# Antibody replacements against an Icd-like protein

The target is the host cell division inhibitor Icd-like protein from Enterobacteriaceae.

Target sequence: MATTPTTLRSEFTFHFLAVRRSDLNDRPHRESINAPDEATARRMLARDFVLVFAACIPAKGGKHE

Starting Fv, with the heavy (HC) and light (LC) chains each numbered sequentially: VH: EVQLVQSGAEVKKPGESLRISCKGSGYTFTDHSIEWVRQMPGKGLEWMGDIDAYDSSTTYSPSFQGHVTISADKSISTAYLQWSSLKASDTAMYYCARDDPEYFIPLAYWGQGTLVTVSS VL: DIVMTQTPLSLPVTPGEPASISCKSSQSLKLPGFVYAALTWYLQKPGQSPQLLIYWAKFRDSGVPDRFSGSGSGTDFTLKISRVEAEDVGVYYCQNFYSPPYTFGQGTKLEIK

Structure prediction before any mutation:
Amino acid sequence: MATTPTTLRSEFTFHFLAVRRSDLNDRPHRESINAPDEATARRMLARDFVLVFAACIPAKGGKHE
Amino acid sequence: EVQLVQSGAEVKKPGESLRISCKGSGYTFTDHSIEWVRQMPGKGLEWMGDIDAYDSSTTYSPSFQGHVTISADKSISTAYLQWSSLKASDTAMYYCARDDPEYFIPLAYWGQGTLVTVSS
Amino acid sequence: DIVMTQTPLSLPVTPGEPASISCKSSQSLKLPGFVYAALTWYLQKPGQSPQLLIYWAKFRDSGVPDRFSGSGSGTDFTLKISRVEAEDVGVYYCQNFYSPPYTFGQGTKLEIK
């Protein structure tokens, strides 16, 4: 993990179903971020948002089905 | 403005083939899914299936699997619903609808509907 | 398949009075790890295509009057109209968007008596 190459590109866009942790009445919406993998994308957003991966939500949204 | 414009009403006989269309405009077609919904005369709404316009992957309701084919032509921003052999029970209004992936909303925008009448 | 059951199927209402429509699912529509249920409400006015009213059980679509409200989680959902107006006439549908097939309720026909 500490040896991850500095040339790793953030070419993937991850889309999550999200609500802001600070406001539980926040409307479910898409949060998108560029990251090398899903775990990194989740870590970058998890402080501020409750995230559901697109594969866990019905059919439509930022992650295909 | 987002629009879904469906092809015109059809009067057909049992056994005939039919393809109806749903043309999307005012948005990037390949970023969305198109859904098909049947409404038989005097009846409620029935979800038939959908197509992801990016990769053409389809999901069908078990009630319609094998009875209809959903497809798309992304070069002209158009989704299709087709039958190889119509039955009288296919008489219905058919709607297409598009999602809103920003809020994970299904069926956010609806076409005007296509009336299909199948009679001898 | 998730079965969606609406009650009542017919709802005559006097203008200005409240209306309430129930939708019950045969299984929970609450996504794992999420507080909201995958349920939508639509209105089909006479002679028109359906239109979205409420998404994620409780959020009004843009332009929907605030007299419409949605509530519920899990399996029991309610659409309320605080003061029915003539333009609210039509058939109301709930829909599961939890897993395919994305089934609708039978519809509730709201009409002015």

Every structure and outcome here is computed, and none has been confirmed by experiment.

## Step 1: HC E35Q and LC G33S

HC E35Q with LC G33S seems to matter little for predicted binding. HC 35 makes no steady target contact as either acid or amide, and LC 33 only grazes target V50 as either glycine or serine. The pose shifts, but the starting sequence remains the working design.

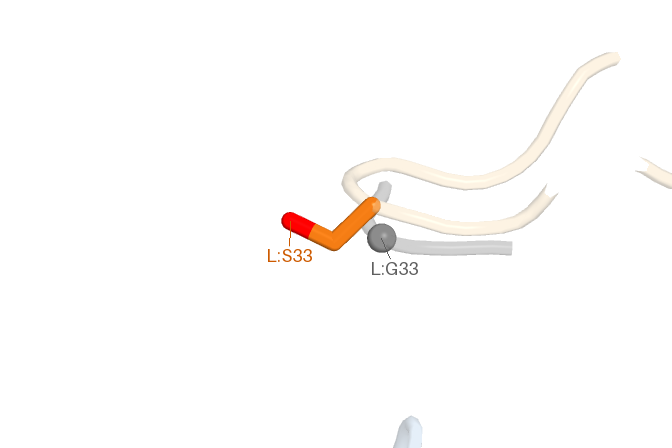
LC G33S, with no target residue close enough to draw; close-ups show old side chains in gray, new ones in orange and target residues in blue. Here and below, any dashes link polar atoms that lie close in one sampled model; the text goes by what most predictions agree on, which may be fewer bonds.

## Step 2: HC F104D and LC Y36K

The modelled interaction of the HC F104D, LC Y36K variant loses strength against the working design. HC F104 normally rests against target F16, L17, H29, R30 and I57, while LC Y36 contacts target V19 and P28 and hydrogen-bonds to the backbone of L24 and D26. The variant has no reliable pose. Putting charges on largely nonpolar surfaces is plausibly costly, and both are dropped.

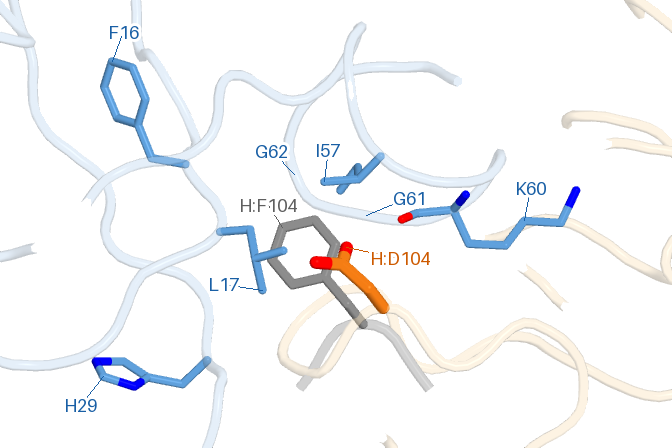
HC F104D laid onto the earlier pose, near target F16, L17, H29 and I57.

## Step 3: HC P101L and HC F104A

One would expect the HC P101L, F104A variant to bind more weakly than the working design. HC P101 only brushes target R30 and G62, so losing the broad contact of the HC F104 ring is the likelier cause. With no dependable pose, that remains an inference. Neither replacement is kept.

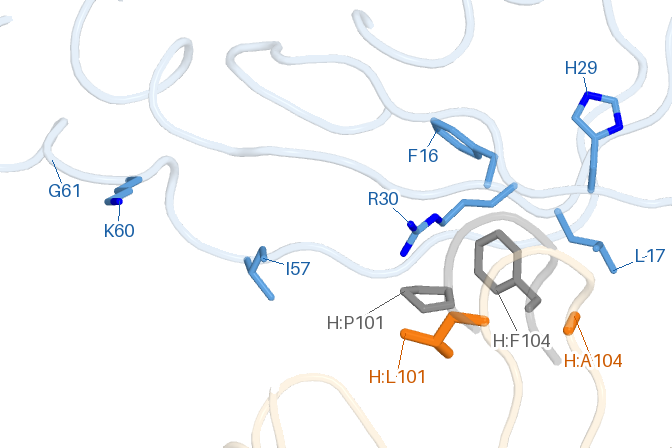
HC F104A and P101L, with target F16, L17, H29 and R30.

## Step 4: LC Y36F and LC W56V

It would seem that LC Y36F with W56V leaves predicted affinity lower. Phenylalanine lacks the hydroxyl that lets LC Y36 bond to the target backbone, and valine is much smaller than the tryptophan covering target L17 and P28. Either loss could matter, and the variant cannot be placed with confidence. The working design stands.

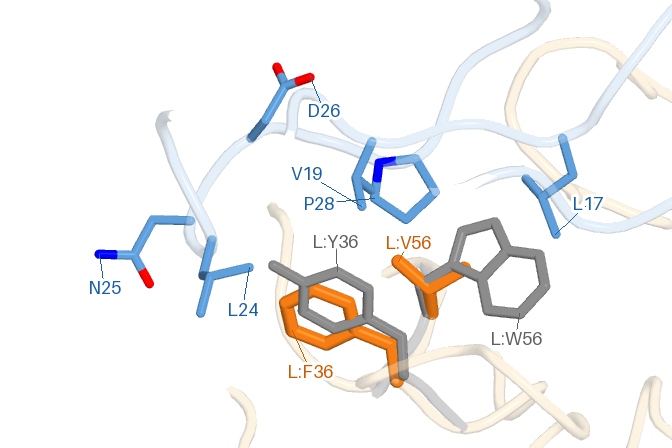
LC Y36F and W56V laid onto the earlier pose, near target L17, L24, D26 and P28.

## Step 5: HC P101Y and LC Y36Q

HC P101Y with LC Y36Q greatly improves predicted affinity. HC Y101 lies against target R30 and makes a backbone hydrogen bond to it, where proline hardly touched. LC Q36 gives up target V19 but keeps the P28 contact and the bonds to the L24 and D26 backbone, which suit a flexible amide.

Elsewhere, LC F34 gains target A18 and V50, and LC Y55 meets target R27. HC E102 loses its salt bridge to target R30, and LC F59 leaves target P28. This step cannot divide the credit, and both replacements enter the working design.

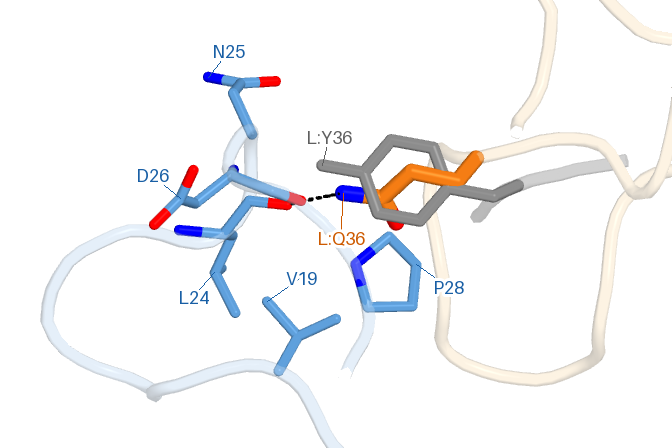
LC Y36Q beside target V19, L24, N25, D26 and P28.

## Step 6: HC Y101P and LC V35K

HC Y101P with LC V35K appears to make little difference to modelled binding. Proline surrenders the hydrogen bond and packing at target R30, but the HC E102 salt bridge returns. LC K35 settles against target L24, which valine only skimmed. These gains and losses may balance, and the working design is unchanged.

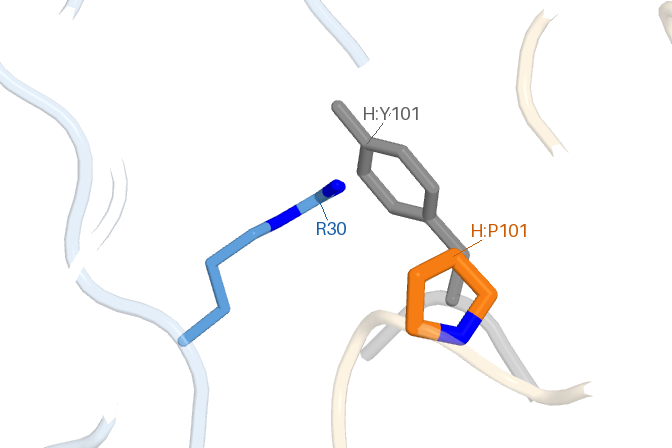
HC Y101P beside target R30, with the old binder laid onto the new pose.

## Step 7: LC L31H and LC A57M

With LC L31H and A57M, the predicted interaction gains strength. Leucine at LC 31 only brushed target L17 and I57, whereas the flat histidine ring sits against V52. LC 57 has no steady contact before or after.

The pose shifts, bringing HC F104 onto target A54 and giving LC K58 a hydrogen bond to target N25, while LC F59 leaves target D26. Histidine offers the more direct explanation, though methionine could act indirectly. Both are carried forward.

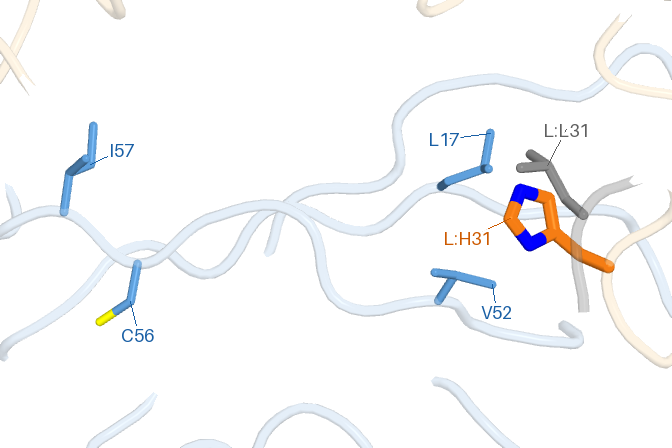
LC L31H with target L17, V52, C56 and I57.

## Step 8: LC H31L and LC Y55R

One would expect the LC H31L, Y55R variant to bind far more weakly. Leucine loses target V52, and the new contacts with target A54 and N25 vanish. LC Y55, a framework residue, packs against target R27 and hydrogen-bonds to it; arginine instead puts one positive charge beside another. Repulsion probably adds to the cost of losing histidine, and the pair is discarded.

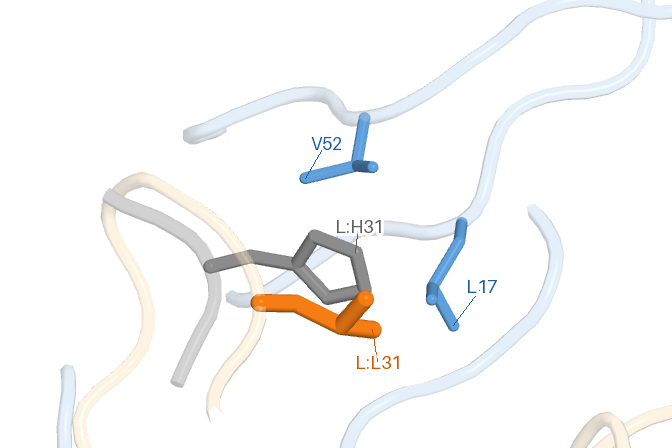
LC H31L with target L17 and V52.

## Step 9: HC Y101S and LC V35P

HC Y101S with LC V35P would seem to leave predicted affinity much lower. Serine keeps the backbone hydrogen bond to target R30 but loses the packing, and LC P35 gains contact with target L24. These small changes hardly explain the drop. Since the tyrosine seemed dispensable in step 6, one suspicion is that proline distorts the loop carrying LC F34 and Q36. Neither is retained.

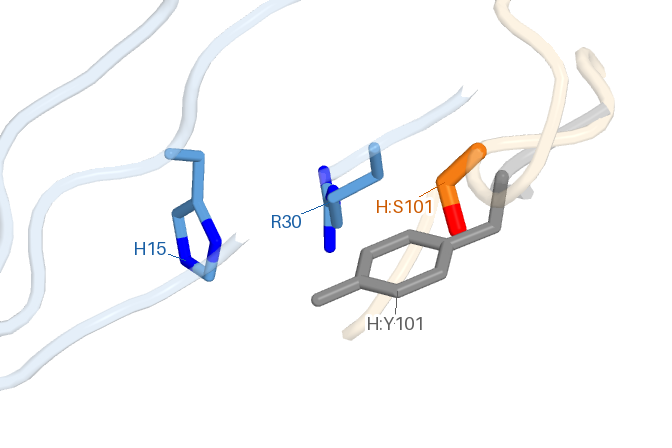
HC Y101S with target H15 and R30.

## Step 10: HC E102H and LC F34T

HC E102H with LC F34T weakens predicted affinity. Histidine preserves the backbone-to-backbone hydrogen bond with target R30 and adds contact with H29. LC F34 spans target L17, A18, V19, P28, V50 and V52, but threonine reaches only P28, and the pose moves. Uncovering that hydrophobic patch is the likely cost, so the working design stays.

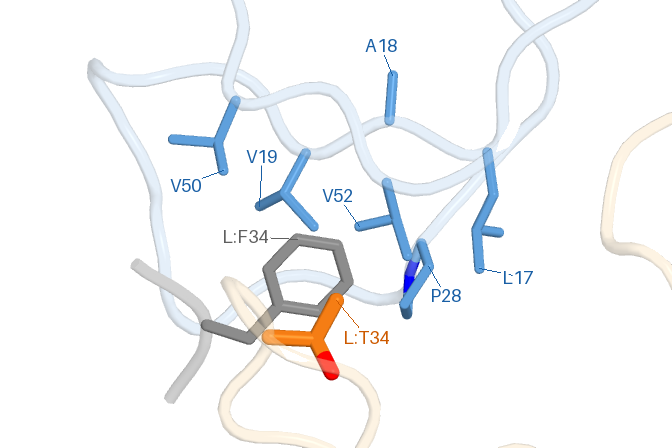
LC F34T with target L17, A18, V19, P28, V50 and V52.

## Step 11: HC Y103K and LC Q36E

HC Y103K with LC Q36E seems to hurt modelled binding badly. HC Y103 lies along target R27 and H29, where lysine would bring positive charge near an arginine. LC Q36 now rests on target P28; glutamate would put negative charge near backbone carbonyls and target D26 without being able to donate hydrogen bonds. No trustworthy pose emerges to test either idea, and both are rejected.

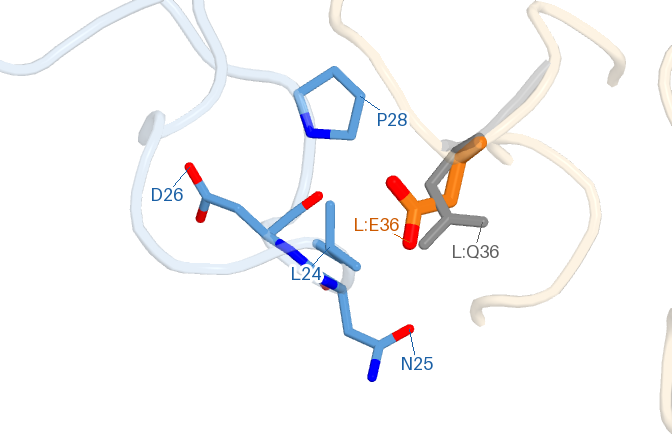
LC Q36E laid onto the earlier pose, near target L24, N25, D26 and P28.

## Step 12: HC Y54D and LC F34Y

The HC Y54D, LC F34Y variant loses a great deal of predicted strength. Aspartate removes a ring that contacts target I57 and P58, while tyrosine adds a hydroxyl where LC F34 meets the hydrophobic patch. Burying that polar group could be expensive, but the pose is too uncertain to assign blame. Both are left behind.

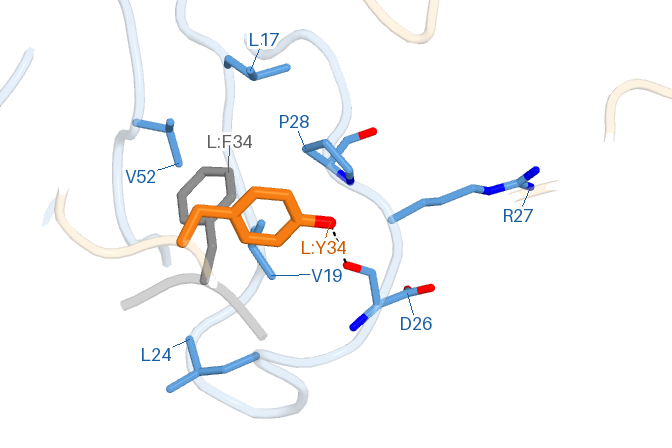
LC F34Y with target L17, V19, P28 and V52.

## Step 13: LC F97A

One would expect LC F97A to bind the target more tightly than the working design. Neither side chain at this CDR-L3 position makes steady contact, so direct interactions do not explain the gain. LC H31 does add target L17, suggesting that removing the ring may let neighbouring loops settle differently. Alanine joins the working design.

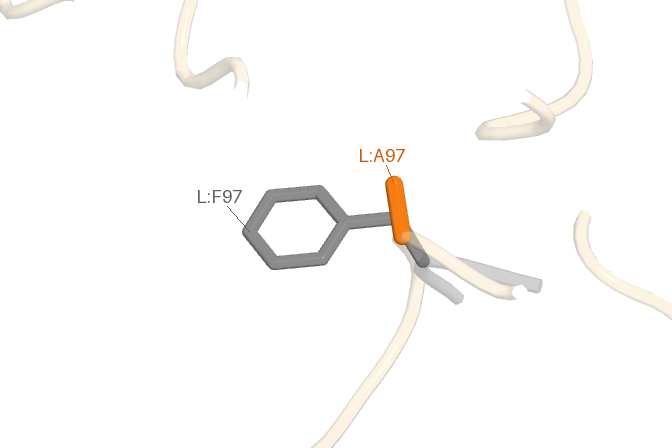
LC F97A, with no target residue near enough to draw.

## Step 14: HC E102H and LC F59D

It would seem that HC E102H with LC F59D lowers predicted affinity. Histidine again keeps the backbone bond to target R30 and touches H29. LC D59 retains contact with target R27 and adds a salt bridge, and HC Y103 gains a hydrogen bond to the same arginine. The contacts leave the loss unexplained, although an exposed salt bridge may not repay the cost of shedding water. Neither replacement is adopted.

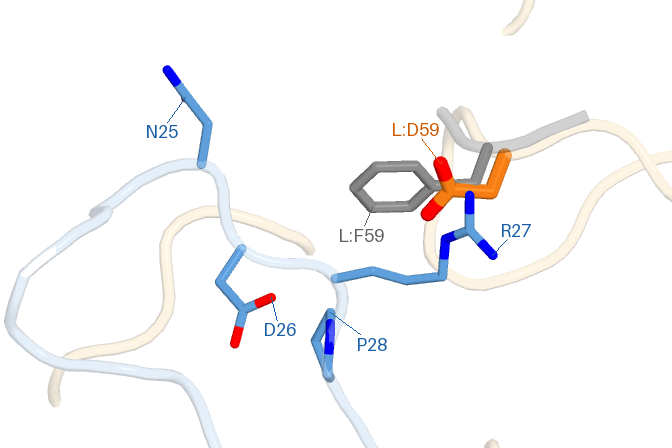
LC F59D with target N25, D26, R27 and P28.

## Step 15: HC Y101P

HC Y101P leaves predicted affinity about as it is. As in step 6, the hydrogen bond and packing at target R30 give way to a salt bridge from HC E102. The two arrangements appear interchangeable, which suggests that LC Y36Q supplied much of the gain in step 5. The working design keeps tyrosine.

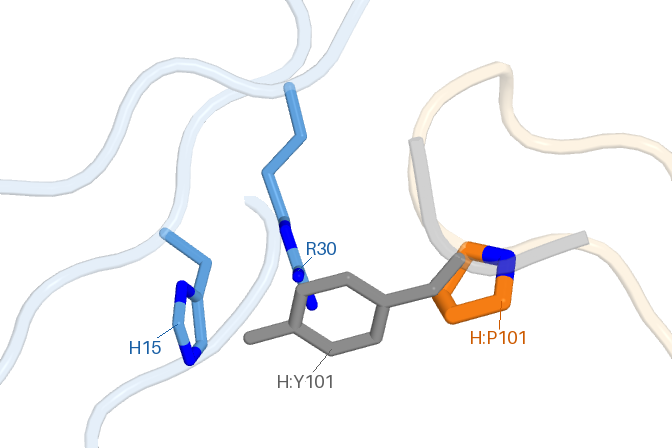
HC Y101P with target H15 and R30.

## Step 16: HC Y103L and LC H31L

HC Y103L with LC H31L seems to hurt computed binding. HC L103 still contacts target R27 and H29, while LC L31 keeps target L17 but loses V52, and the pose shifts. This agrees with steps 7 and 8 in favoring histidine at LC 31, although losing the HC 103 ring may also count. The pair is set aside.

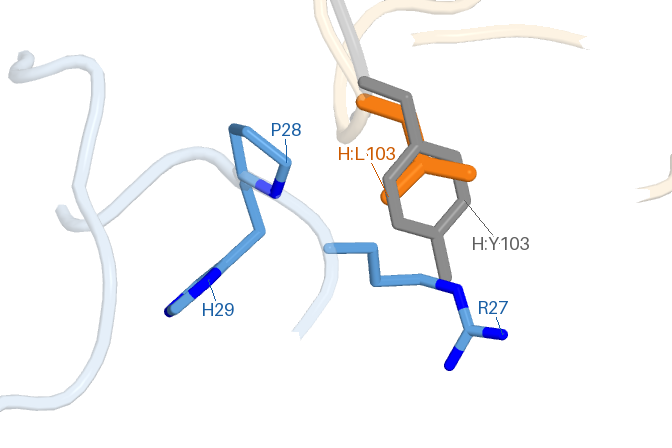
HC Y103L with target R27, P28 and H29.

## Step 17: HC E102R and LC F34S

The modelled interaction of the HC E102R, LC F34S variant is far weaker. Arginine keeps the backbone bond to target R30 but brings a like charge to its vicinity. Serine retains only target V52 from the hydrophobic patch. In the shifted pose, HC F104 loses target F16 and A54, and LC Q36 loses target P28. New polar links, HC D31 to target H64 and HC D52 to target K60, apparently cannot compensate. Both replacements are dropped.

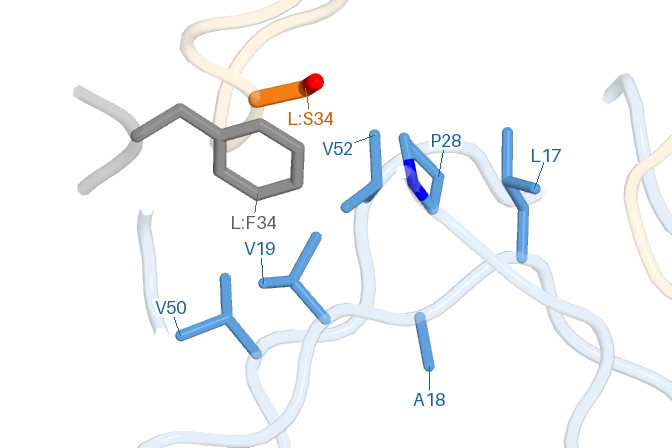
LC F34S with target L17, A18, V19, P28, V50 and V52.

## Step 18: HC F104L and LC F59T

One would expect the HC F104L, LC F59T variant to bind much more weakly. Leucine keeps target L17 and R30 but loses F16, H29 and A54, while threonine scarcely reaches target R27, and the pose moves. Hydrophobicity alone may be insufficient at HC 104 without the breadth of a ring, though LC F59T could share the blame. Neither is kept.

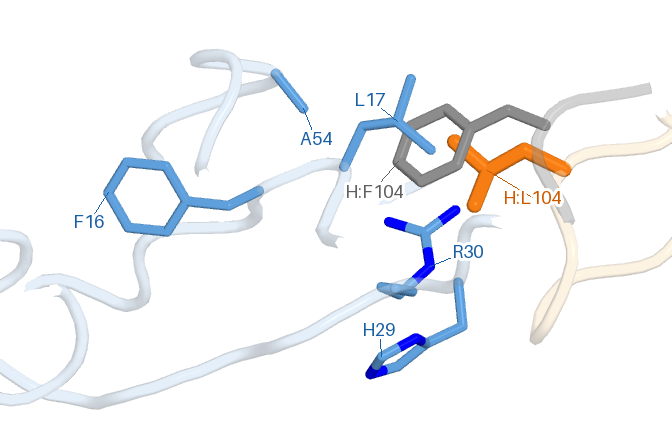
HC F104L with target F16, L17, H29, R30 and A54.

## The resulting design

The best design is the one from step 13, carrying HC P101Y and LC L31H, Y36Q, A57M and F97A. It is predicted to bind far better than the start, with moderate confidence in its interface.

Final sequence: VH: EVQLVQSGAEVKKPGESLRISCKGSGYTFTDHSIEWVRQMPGKGLEWMGDIDAYDSSTTYSPSFQGHVTISADKSISTAYLQWSSLKASDTAMYYCARDDYEYFIPLAYWGQGTLVTVSS VL: DIVMTQTPLSLPVTPGEPASISCKSSQSLKHPGFVQAALTWYLQKPGQSPQLLIYWMKFRDSGVPDRFSGSGSGTDFTLKISRVEAEDVGVYYCQNAYSPPYTFGQGTKLEIK

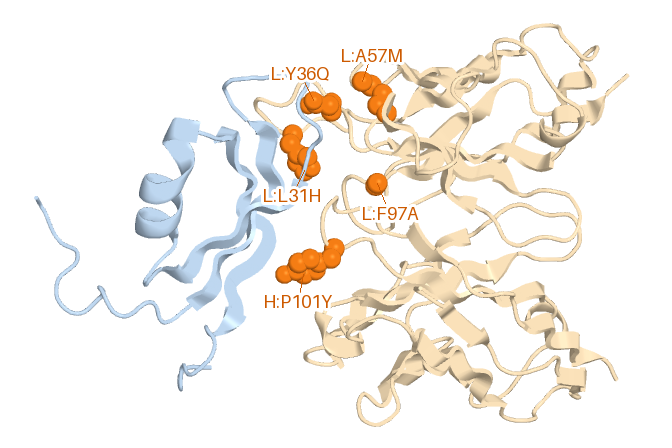
The whole final complex, with the target in pale blue, the binder in pale orange and side chains that differ from the start as orange spheres.

## What this target wants from a binder

The predictions favor aromatic cover for the target's strands. LC F34 covers the patch around target L17, V19, V50 and V52, HC F104 spans target F16, L17, H29, R30 and A54, and LC W56 bridges target L17 and P28. Every variant altering one of these rings fares worse, though always alongside another replacement.

Around that core, the models prefer histidine to leucine at LC 31, against target V52, and neutral glutamine at LC 36, beside target P28. Target R27 is best served by the uncharged rings of HC Y103, LC Y55 and LC F59. Target R30 takes a backbone hydrogen bond from HC 102, where glutamate remains the preferred residue, while HC 101 accepts tyrosine or proline. Away from the contacts, a small alanine at LC 97 is favored.

The predictions argue against shrinking the central rings, adding polar groups to the hydrophobic patch, placing positive charge near target R27 or R30, and possibly proline at LC 35. They also give little reason to trade an aromatic ring for a surface salt bridge.